# Side-chain swaps in a minibinder against riboflavin synthase

The target was bacterial riboflavin synthase.

Target sequence: MFTGIIEDVGQVYRWRMRRGAGVLTLTTRLPLGGMKIGSSLAVNGVCLTVVAKAARRVTVDVSPETIKRTSFSGLKAGDPVNLERPLRLNDRLGGHLVTGHVDGVGVVEGIKKQGKFTCYSFRVPAALGRLLVPKGSVAVDGISLTVNDCGRRYFSVAVIPHTLERTNLRPRRLGDKVNVETDLIGKYIQKLVPSKHETRKRR

Starting binder sequence: SEREFRVAQRDKEIGHRYERLIVTARTQRGVLRYLRRARRELRGVRPRLRKAIVAVLRKLLRERLASIEEENARANQ

Structure prediction before any mutation:
């Protein structure tokens, strides 16, 4: 379990995919002394298991299902990646609960500066878009953000400079793929909304 | 409406706070206490939204209780 507050922007050191699975090695400034083999690490919002550590590097295994559901197949050496360690008892406030189970991939469709903020727009599949509401929470590459505007196949966020400087959003460009996790409460609202309310209004 | 939207956002923030409290609770008693407190704070929340929030909190509660039970079993060995 994570908060969506990024602790470090690491870099891909090596990414090897074989038979649909992968081994990802990252450089990081996170203190590795307290990081146990077998513990979780969120990488661009994907909860992964640490299998090795050495020097300033961490290695994680990536399952075929994870590669299929995320932007990981497109990673290259040197790519910046958002890193967050699991929730601790006395950590927090900020963000929302981020599970690290990505719901799908969004595509950067617009980047526009508006005063101090930078607005990012993302294209998403309709299955993701219907889980988003204005002022709701969303995780983009593991970053807890507030939805500014959204529709069936898109959403936007307004990002403050502090978040840009401390995450992988700053170097993002049009067409880049990002991992999207929708708010768990939002998913349950959709699961519990019967067509009944919409059906009663009209046919 | 804009008013309904603001109320819904505030009520989701209650849910998010209790999500964090439950997933980090160290004892079974603490987890159960947090769910009871959440239910009290959610009494004024619209029924559909309250139901969704409580469903999420109960899911997380079951998972956390299982983790605490496993941790306690391991500590007794």
């Amino acid at each position: 379990m994570f908060t969506g507050i990024i602790e470090d922007v690491g870099q891909v050191y090596r990414w090897r995919m074989r038979r649909g699975a992968g081994v990802l090695t990252l450089t990081t400034r996170l203190p590795l002394g307290g990081m146990k083999i077998g513990s979780s690490l969120a990488v661009n919002g994907v909860c992964l298991t640490v299998v090795a550590k050495a020097a300033r590097r961490v290695t994680v295994d990536v399952s075929p299902e994870t590669i299929k559901r995320t932007s990981f197949s497109g990673l290259k050496a040197g790519d910046p990646v958002n890193l967050e360690r699991p929730l601790r008892l006395n950590d927090r406030l900020g963000g929302h609960l981020v599970t690290g189970h990505v719901d799908g991939v969004g595509v950067v469709e617009g980047i526009k500066k508006q005063g101090k903020f930078t607005c990012y727009s993302f294209r998403v599949p309709a299955a993701l878009g219907r889980l988003l509401v204005p002022k709701g929470s969303v995780a983009v590459d593991g970053i807890s953000l507030t939805v500014n505007d959204c529709g069936r196949r898109y959403f936007s966020v307004a990002v403050i400079p502090h978040t840009l400087e401390r995450t992988n959003l700053r170097p993002r460009r049009l067409g880049d793929k990002v991992n999207v996790e929708t708010d768990l409460i939002g998913k349950y609202i959709q699961k519990l909304v019967p067509s009944k309310h919409e059906t009663r209004k009209r046919r | 409406s804009e008013r309904e939207f603001r109320v819904a956002q505030r009520d989701k923030e209650i849910g998010h706070r209790y999500e964090r409290l439950i997933v980090t609770a160290r004892t079974q008693r603490g987890v159960l206490r947090y769910l009871r407190r959440a239910r009290r704070e959610l009494r004024g929340v619209r029924p559909r939204l309250r139901k969704a929030i409580v469903a999420v909190l109960r899911k997380l509660l079951r998972e956390r209780l299982a983790s605490i039970e496993e941790e306690n079993a391991r500590a007794n060995q």

Every structure and outcome here was computed, not measured in an assay.

## Mutant 1: D11A

Adding D11A to the binder was predicted to leave binding about the same. Neither the aspartate nor the alanine at this helix 1 position had a steady contact with the target, which probably explains why the charge was dispensable. Elsewhere, binder A55 lost its contact with target Y188. The starting design remained the reference, the best design so far.

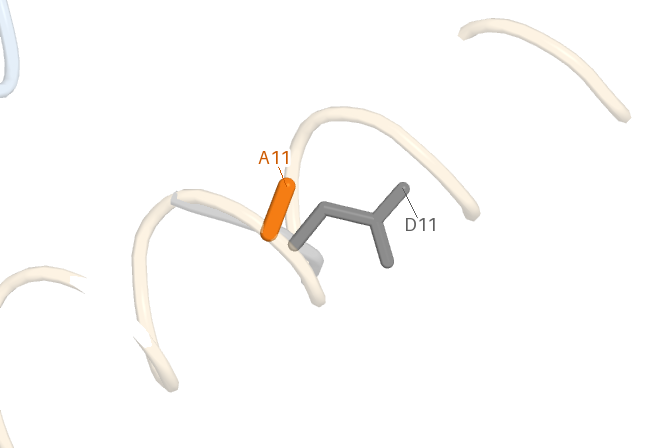
D11A, with the old binder laid onto the new pose, the old side chain gray and the new one orange; target residues, otherwise blue, are too distant to be drawn. Only one of the repeated predictions is pictured each time, with dashes for its possible hydrogen bonds; the text goes by what most predictions agree on, which may be fewer bonds.

## Mutant 2: S67F

In a word, the prediction for S67F was better, and by a wide margin. The small, polar serine on helix 3 had no steady partner, whereas phenylalanine lay against R88 and L89 in a target loop. Covering the leucine and the hydrocarbon stem of the arginine plausibly anchored this end of the helix.

Other binder residues joined in: R20 hydrogen-bonded to the backbone of target L93, R64 did the same with target L89, and R26 met target N90. This mutant became the reference.

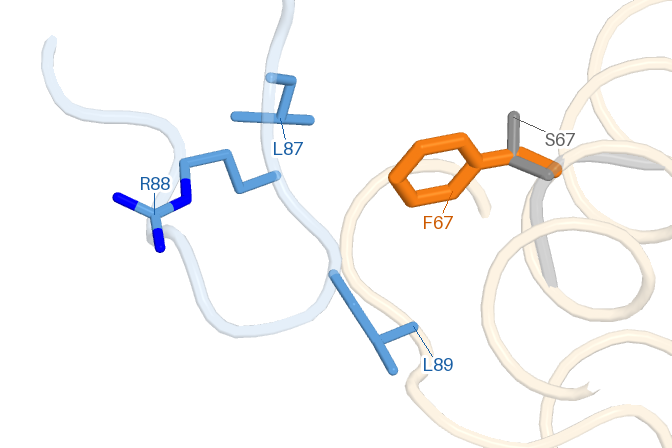
S67F beside target L87, R88 and L89, with the old binder laid onto the new pose.

## Mutant 3: E19L

The E19L mutant was predicted to lose a great deal of affinity. On helix 1, E19 had rested against target L97 and I185, close to the like charge of target D183. Leucine might have kept that packing while removing the repulsion, but the mutant could not be placed reliably on the target. The contacts offered no explanation, and the glutamate stayed.

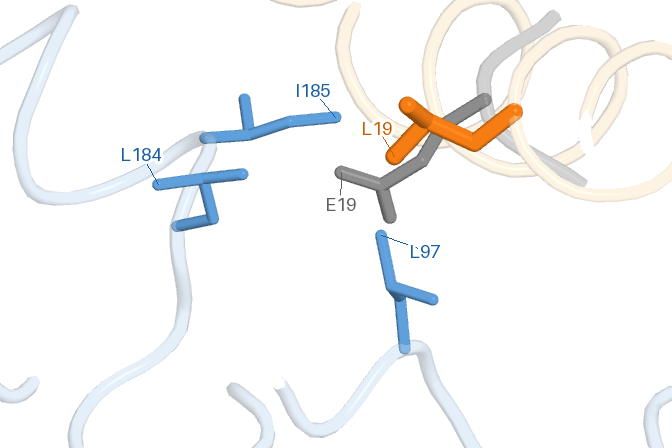
E19L with target L97, L184 and I185.

## Mutant 4: H16R

The note on H16R read: weakens predicted affinity. The helix 1 histidine had hydrogen-bonded to target D183 while packing against both that residue and target I185. Arginine formed a salt bridge with D183 but lost the packing. The fit of the compact ring was apparently worth more than a charge pair at the end of a flexible chain, and the swap was dropped.

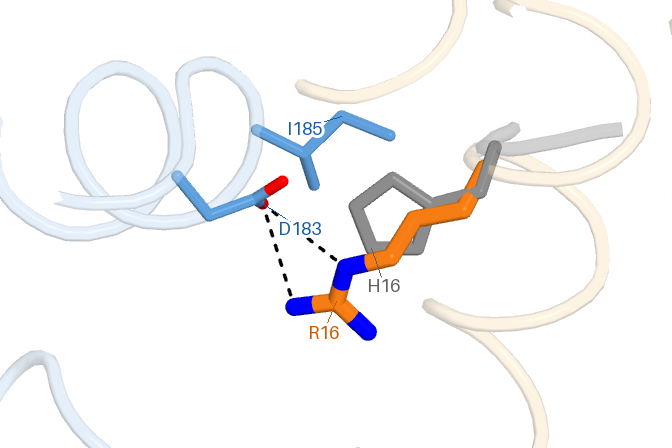
H16R with target D183 and I185.

## Mutant 5: E63Y

Putting E63Y into the binder was expected to make binding much weaker. E63, on helix 3, had only grazed target M1, and with tyrosine there was no dependable model of the complex. The ring may have been too bulky, or the acid may have mattered in a way its light contact did not reveal. The reference stood.

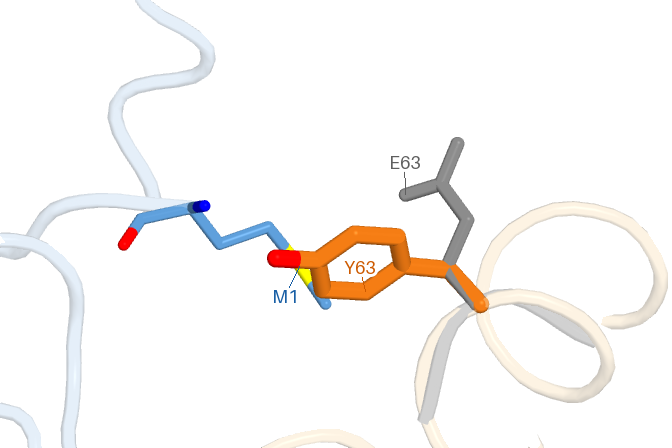
E63Y near target M1, with the mutant laid onto the earlier design's pose.

## Mutant 6: H16S

Summed up briefly, the computed outcome of H16S was far worse. The binder no longer had a well-defined position on the target. Serine can form hydrogen bonds, but it was probably too short to reach target D183 and cover target I185 as histidine had. Together with H16R, this suggested that the site needed both a polar partner and packing. H16 was kept.

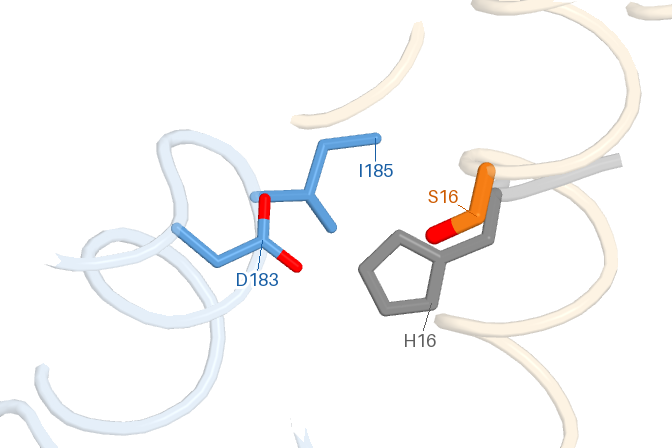
H16S with target D183 and I185.

## Mutant 7: G15I and V56W

The mutant carrying G15I and V56W was predicted to lose much of its affinity. G15, on helix 1, had just brushed target I185, while V56, on helix 3, had nestled against L184, I185 and Y188 of a target helix. Both swaps added considerable bulk facing that helix, and no trustworthy binding arrangement emerged. Crowding was a likely cause, though the pair could not show which swap was responsible. Neither was kept.

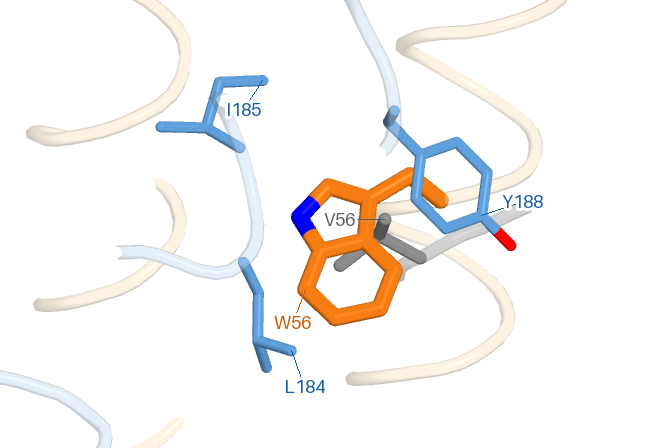
V56W with target L184, I185 and Y188.

## Mutant 8: E19F

The verdict on E19F: sharply weakens modelled affinity. As with leucine, the binder's placement became uncertain, leaving no new contacts to inspect. Target L97 and I185 were hydrophobic neighbours, but that alone did not make an aromatic ring a good replacement for the slender, charged glutamate. The reference was unchanged.

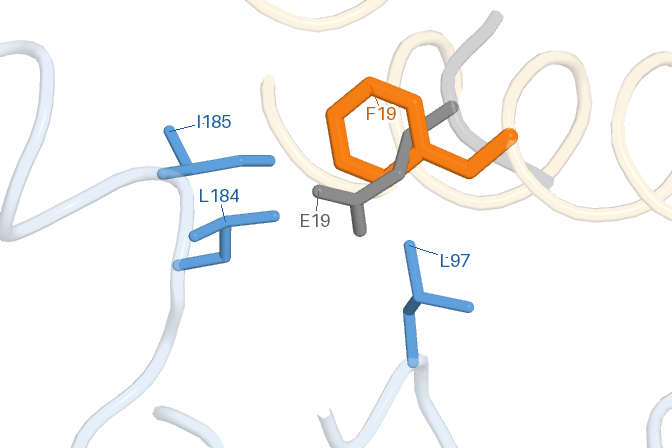
E19F with target L97, L184 and I185.

## Mutant 9: E19M and K51L

Adding E19M and K51L together was predicted to weaken binding. The flexible methionine kept the contacts with target L97 and I185 and also reached target L184. On helix 3, leucine at position 51 only skimmed target L192, as lysine had, and binder R26 lost touch with target N90.

Wider hydrophobic contact at position 19 therefore did not ensure a better design. Either swap could have caused the decline, and both were set aside.

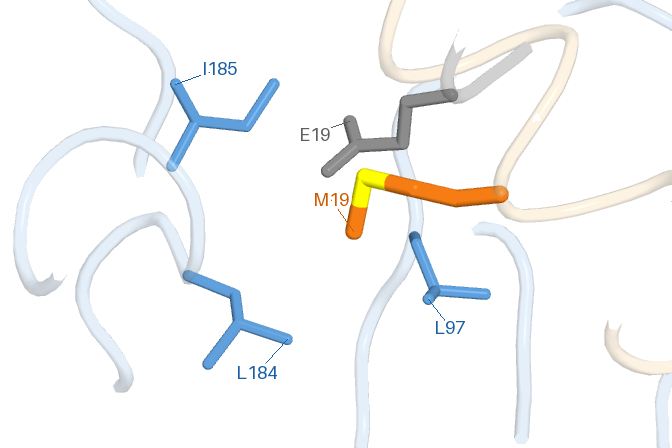
E19M with target L97, L184 and I185.

## Mutant 10: R64K

If one word had to cover the prediction for R64K, it was worse, and greatly so. R64, on helix 3, had hydrogen-bonded to the backbone of target L89. Lysine preserved the positive charge, yet the complex could no longer be modelled with confidence. Arginine's longer reach and broad hydrogen-bonding head probably served this loop in a way that charge alone could not. R64 stayed.

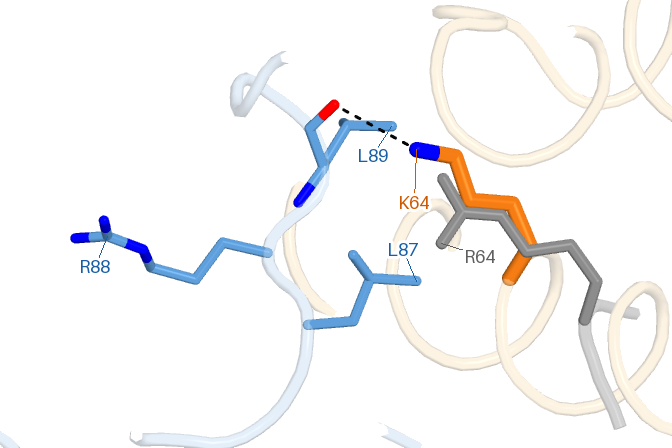
R64K with target L87, R88 and L89.

## Mutant 11: E63R

The E63R mutant was expected to suffer a large loss of affinity. Arginine settled against target M1, which the glutamate had scarcely reached, so the contacts did not account for the result. One possibility was that reversing the charge was costly in an already arginine-rich helix. Tyrosine had also removed the acid and fared badly. The reference held.

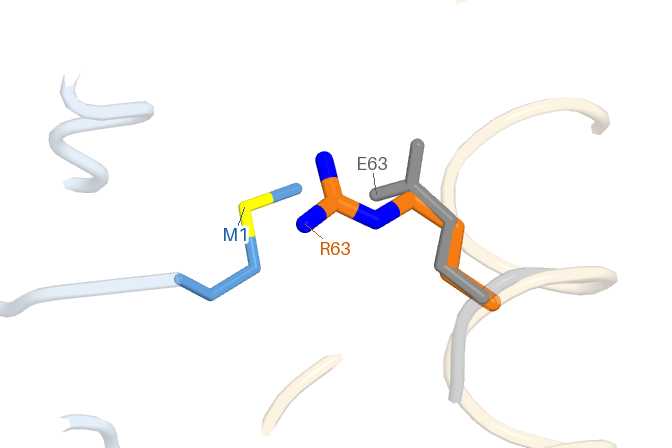
E63R with target M1.

## Mutant 12: F5E

The note on F5E read: improves predicted affinity. This helix 1 position had no steady target contact in either the reference or the mutant. The only contact gained was a distant one, between binder E63 and target M1. Glutamate generally suits an exposed site near the start of a helix better than phenylalanine does, so the benefit may have been indirect. The mutant, carrying F5E and S67F, became the reference.

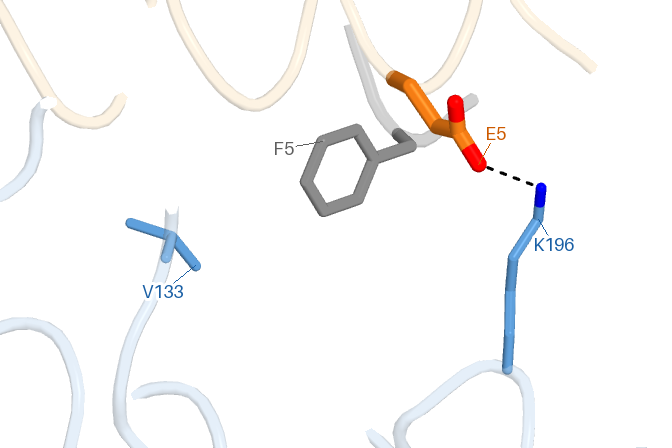
F5E with target V133 and K196.

## Mutant 13: I53L and F67V

Introducing I53L and F67V, both on helix 3, was predicted to tighten binding. Leucine at position 53 packed against target I185, which isoleucine had hardly touched, perhaps because its branch lies farther from the backbone. Valine at position 67 kept the contacts with target R88 and L89, so these did not require a ring.

Binder V23 gained a contact with target L87, and binder L49 one with target Y188. Binder R26 shifted from target N90 to L89, while binder A52 lost target I189 and L192. Neither swap was tested alone, so the credit went to the pair, and both entered the reference.

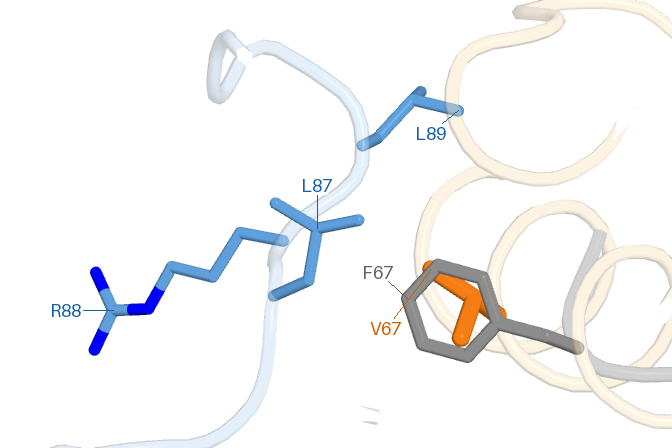
F67V with target L87, R88 and L89.

## Mutant 14: G15L

In short, the computed result of G15L was far worse. Glycine had made only glancing contact with target I185, and with leucine the binder found no convincing position. Both mutants that enlarged position 15 had now behaved this way, this time without a second swap. Helix 1 probably had too little room there for a large side chain, and the glycine was retained.

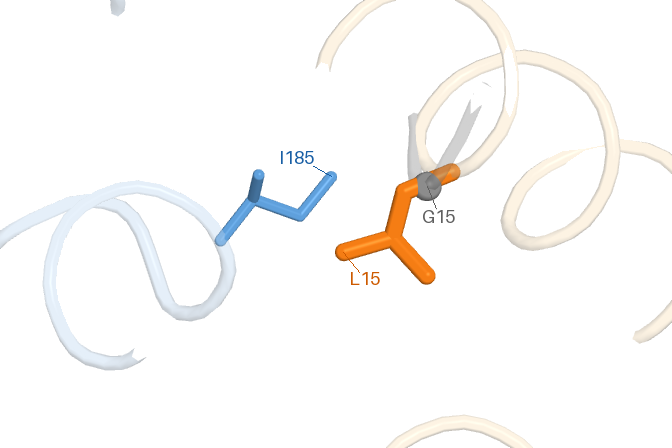
G15L with target I185.

## Mutant 15: L49F and E63D

The mutant combining L49F and E63D was predicted to lose affinity. On helix 3, L49 had lain across target Y188, I189 and L192, whereas phenylalanine met only L192 and V193. The shorter aspartate at position 63 kept the charge but only grazed target M1. Binder V23 also lost target M1, and binder A52 lost target Y188.

Thinner packing around those two target residues could explain the decline, though the swaps' effects could not be separated. Neither was carried forward.

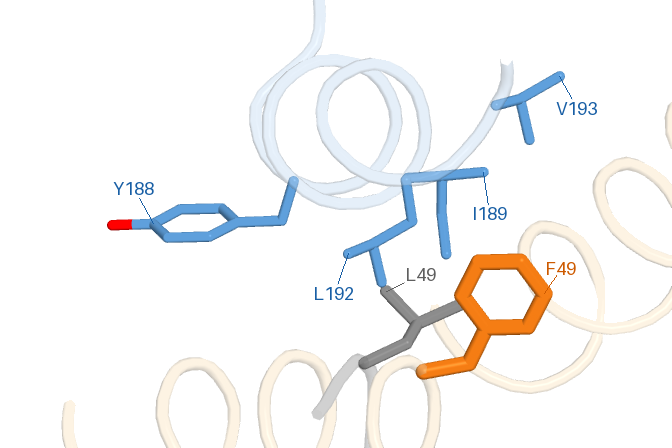
L49F with target Y188, I189, L192 and V193.

## Mutant 16: E19I

The verdict on E19I: lowers expected affinity. Isoleucine touched target L97 and I185, as glutamate had, and binder K12 gained a contact with target I185. Nothing in these contacts explained the loss. The glutamate's charged tip may have helped through solvation or by pairing with the binder's own basic residues. The reference stood.

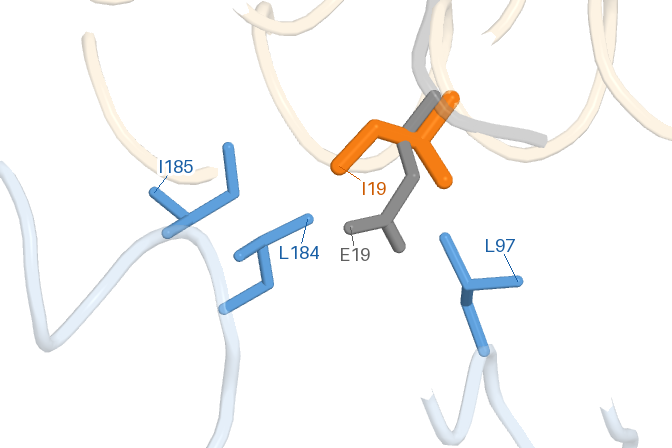
E19I with target L97, L184 and I185.

## Mutant 17: E19L

Adding E19L to the current reference was predicted to weaken binding. This time the complex could be modelled, with leucine against the glutamate's partners, target L97 and I185. Binder A52 regained target I189 and L192, and binder A55 met target Y188. However, binder R26 lost target L89, and binder L49 lost target Y188 and L192.

The penalty was milder than in mutant 3, suggesting that the surrounding sequence affected the cost of the swap. E19 stayed.

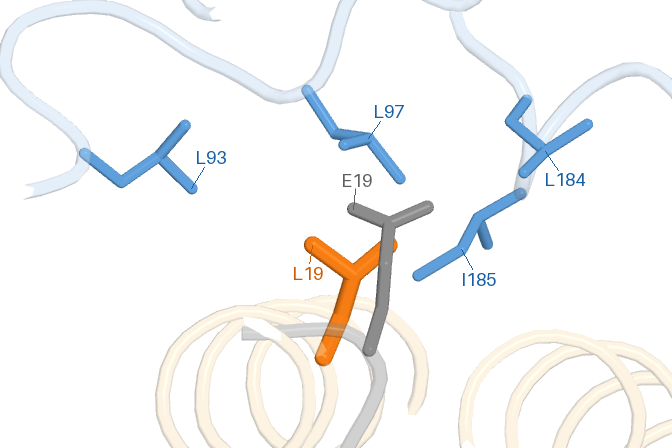
E19L with target L93, L97, L184 and I185.

## The final design

The best design was mutant 13, which differed from the start by F5E, I53L and S67V and was predicted to bind far better.

Final binder sequence: SEREERVAQRDKEIGHRYERLIVTARTQRGVLRYLRRARRELRGVRPRLRKALVAVLRKLLRERLAVIEEENARANQ

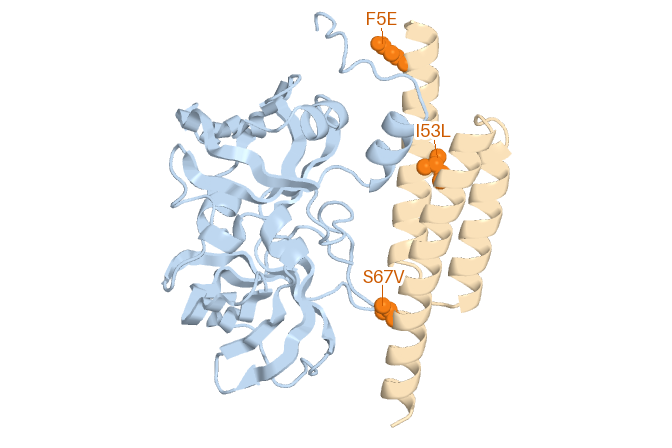
The whole final complex, with the target pale blue, the binder pale orange and the side chains that differ from the start as orange spheres.

## What this target wanted from a binder

The predictions favored a binder that held two neighbouring surfaces. Along the target helix bearing L184, I185, Y188, I189 and L192, they favored small or medium aliphatic side chains: binder L49, A52, L53 and V56. Binder H16 added a ring that both packed and hydrogen-bonded to target D183, while binder V23 and L60 covered target M1 and L97.

At the target loop around R88 and L89, they favored a hydrophobic residue at binder position 67, where phenylalanine and valine both made contact. Binder R20 and R64 supplied hydrogen bonds to the target backbone, and lysine was no substitute at 64. Glutamate was preferred at binder positions 5, 19 and 63, although direct contacts did not fully explain why.

The predictions argued against bulk at binder position 15, arginine or serine at 16, and tyrosine or arginine at 63. Aromatic rings at 49 and 56 were suspect, but were tested only alongside other swaps. Every mutant with a hydrophobic residue at position 19 fared worse, even though the glutamate there sat beside a like charge on the target.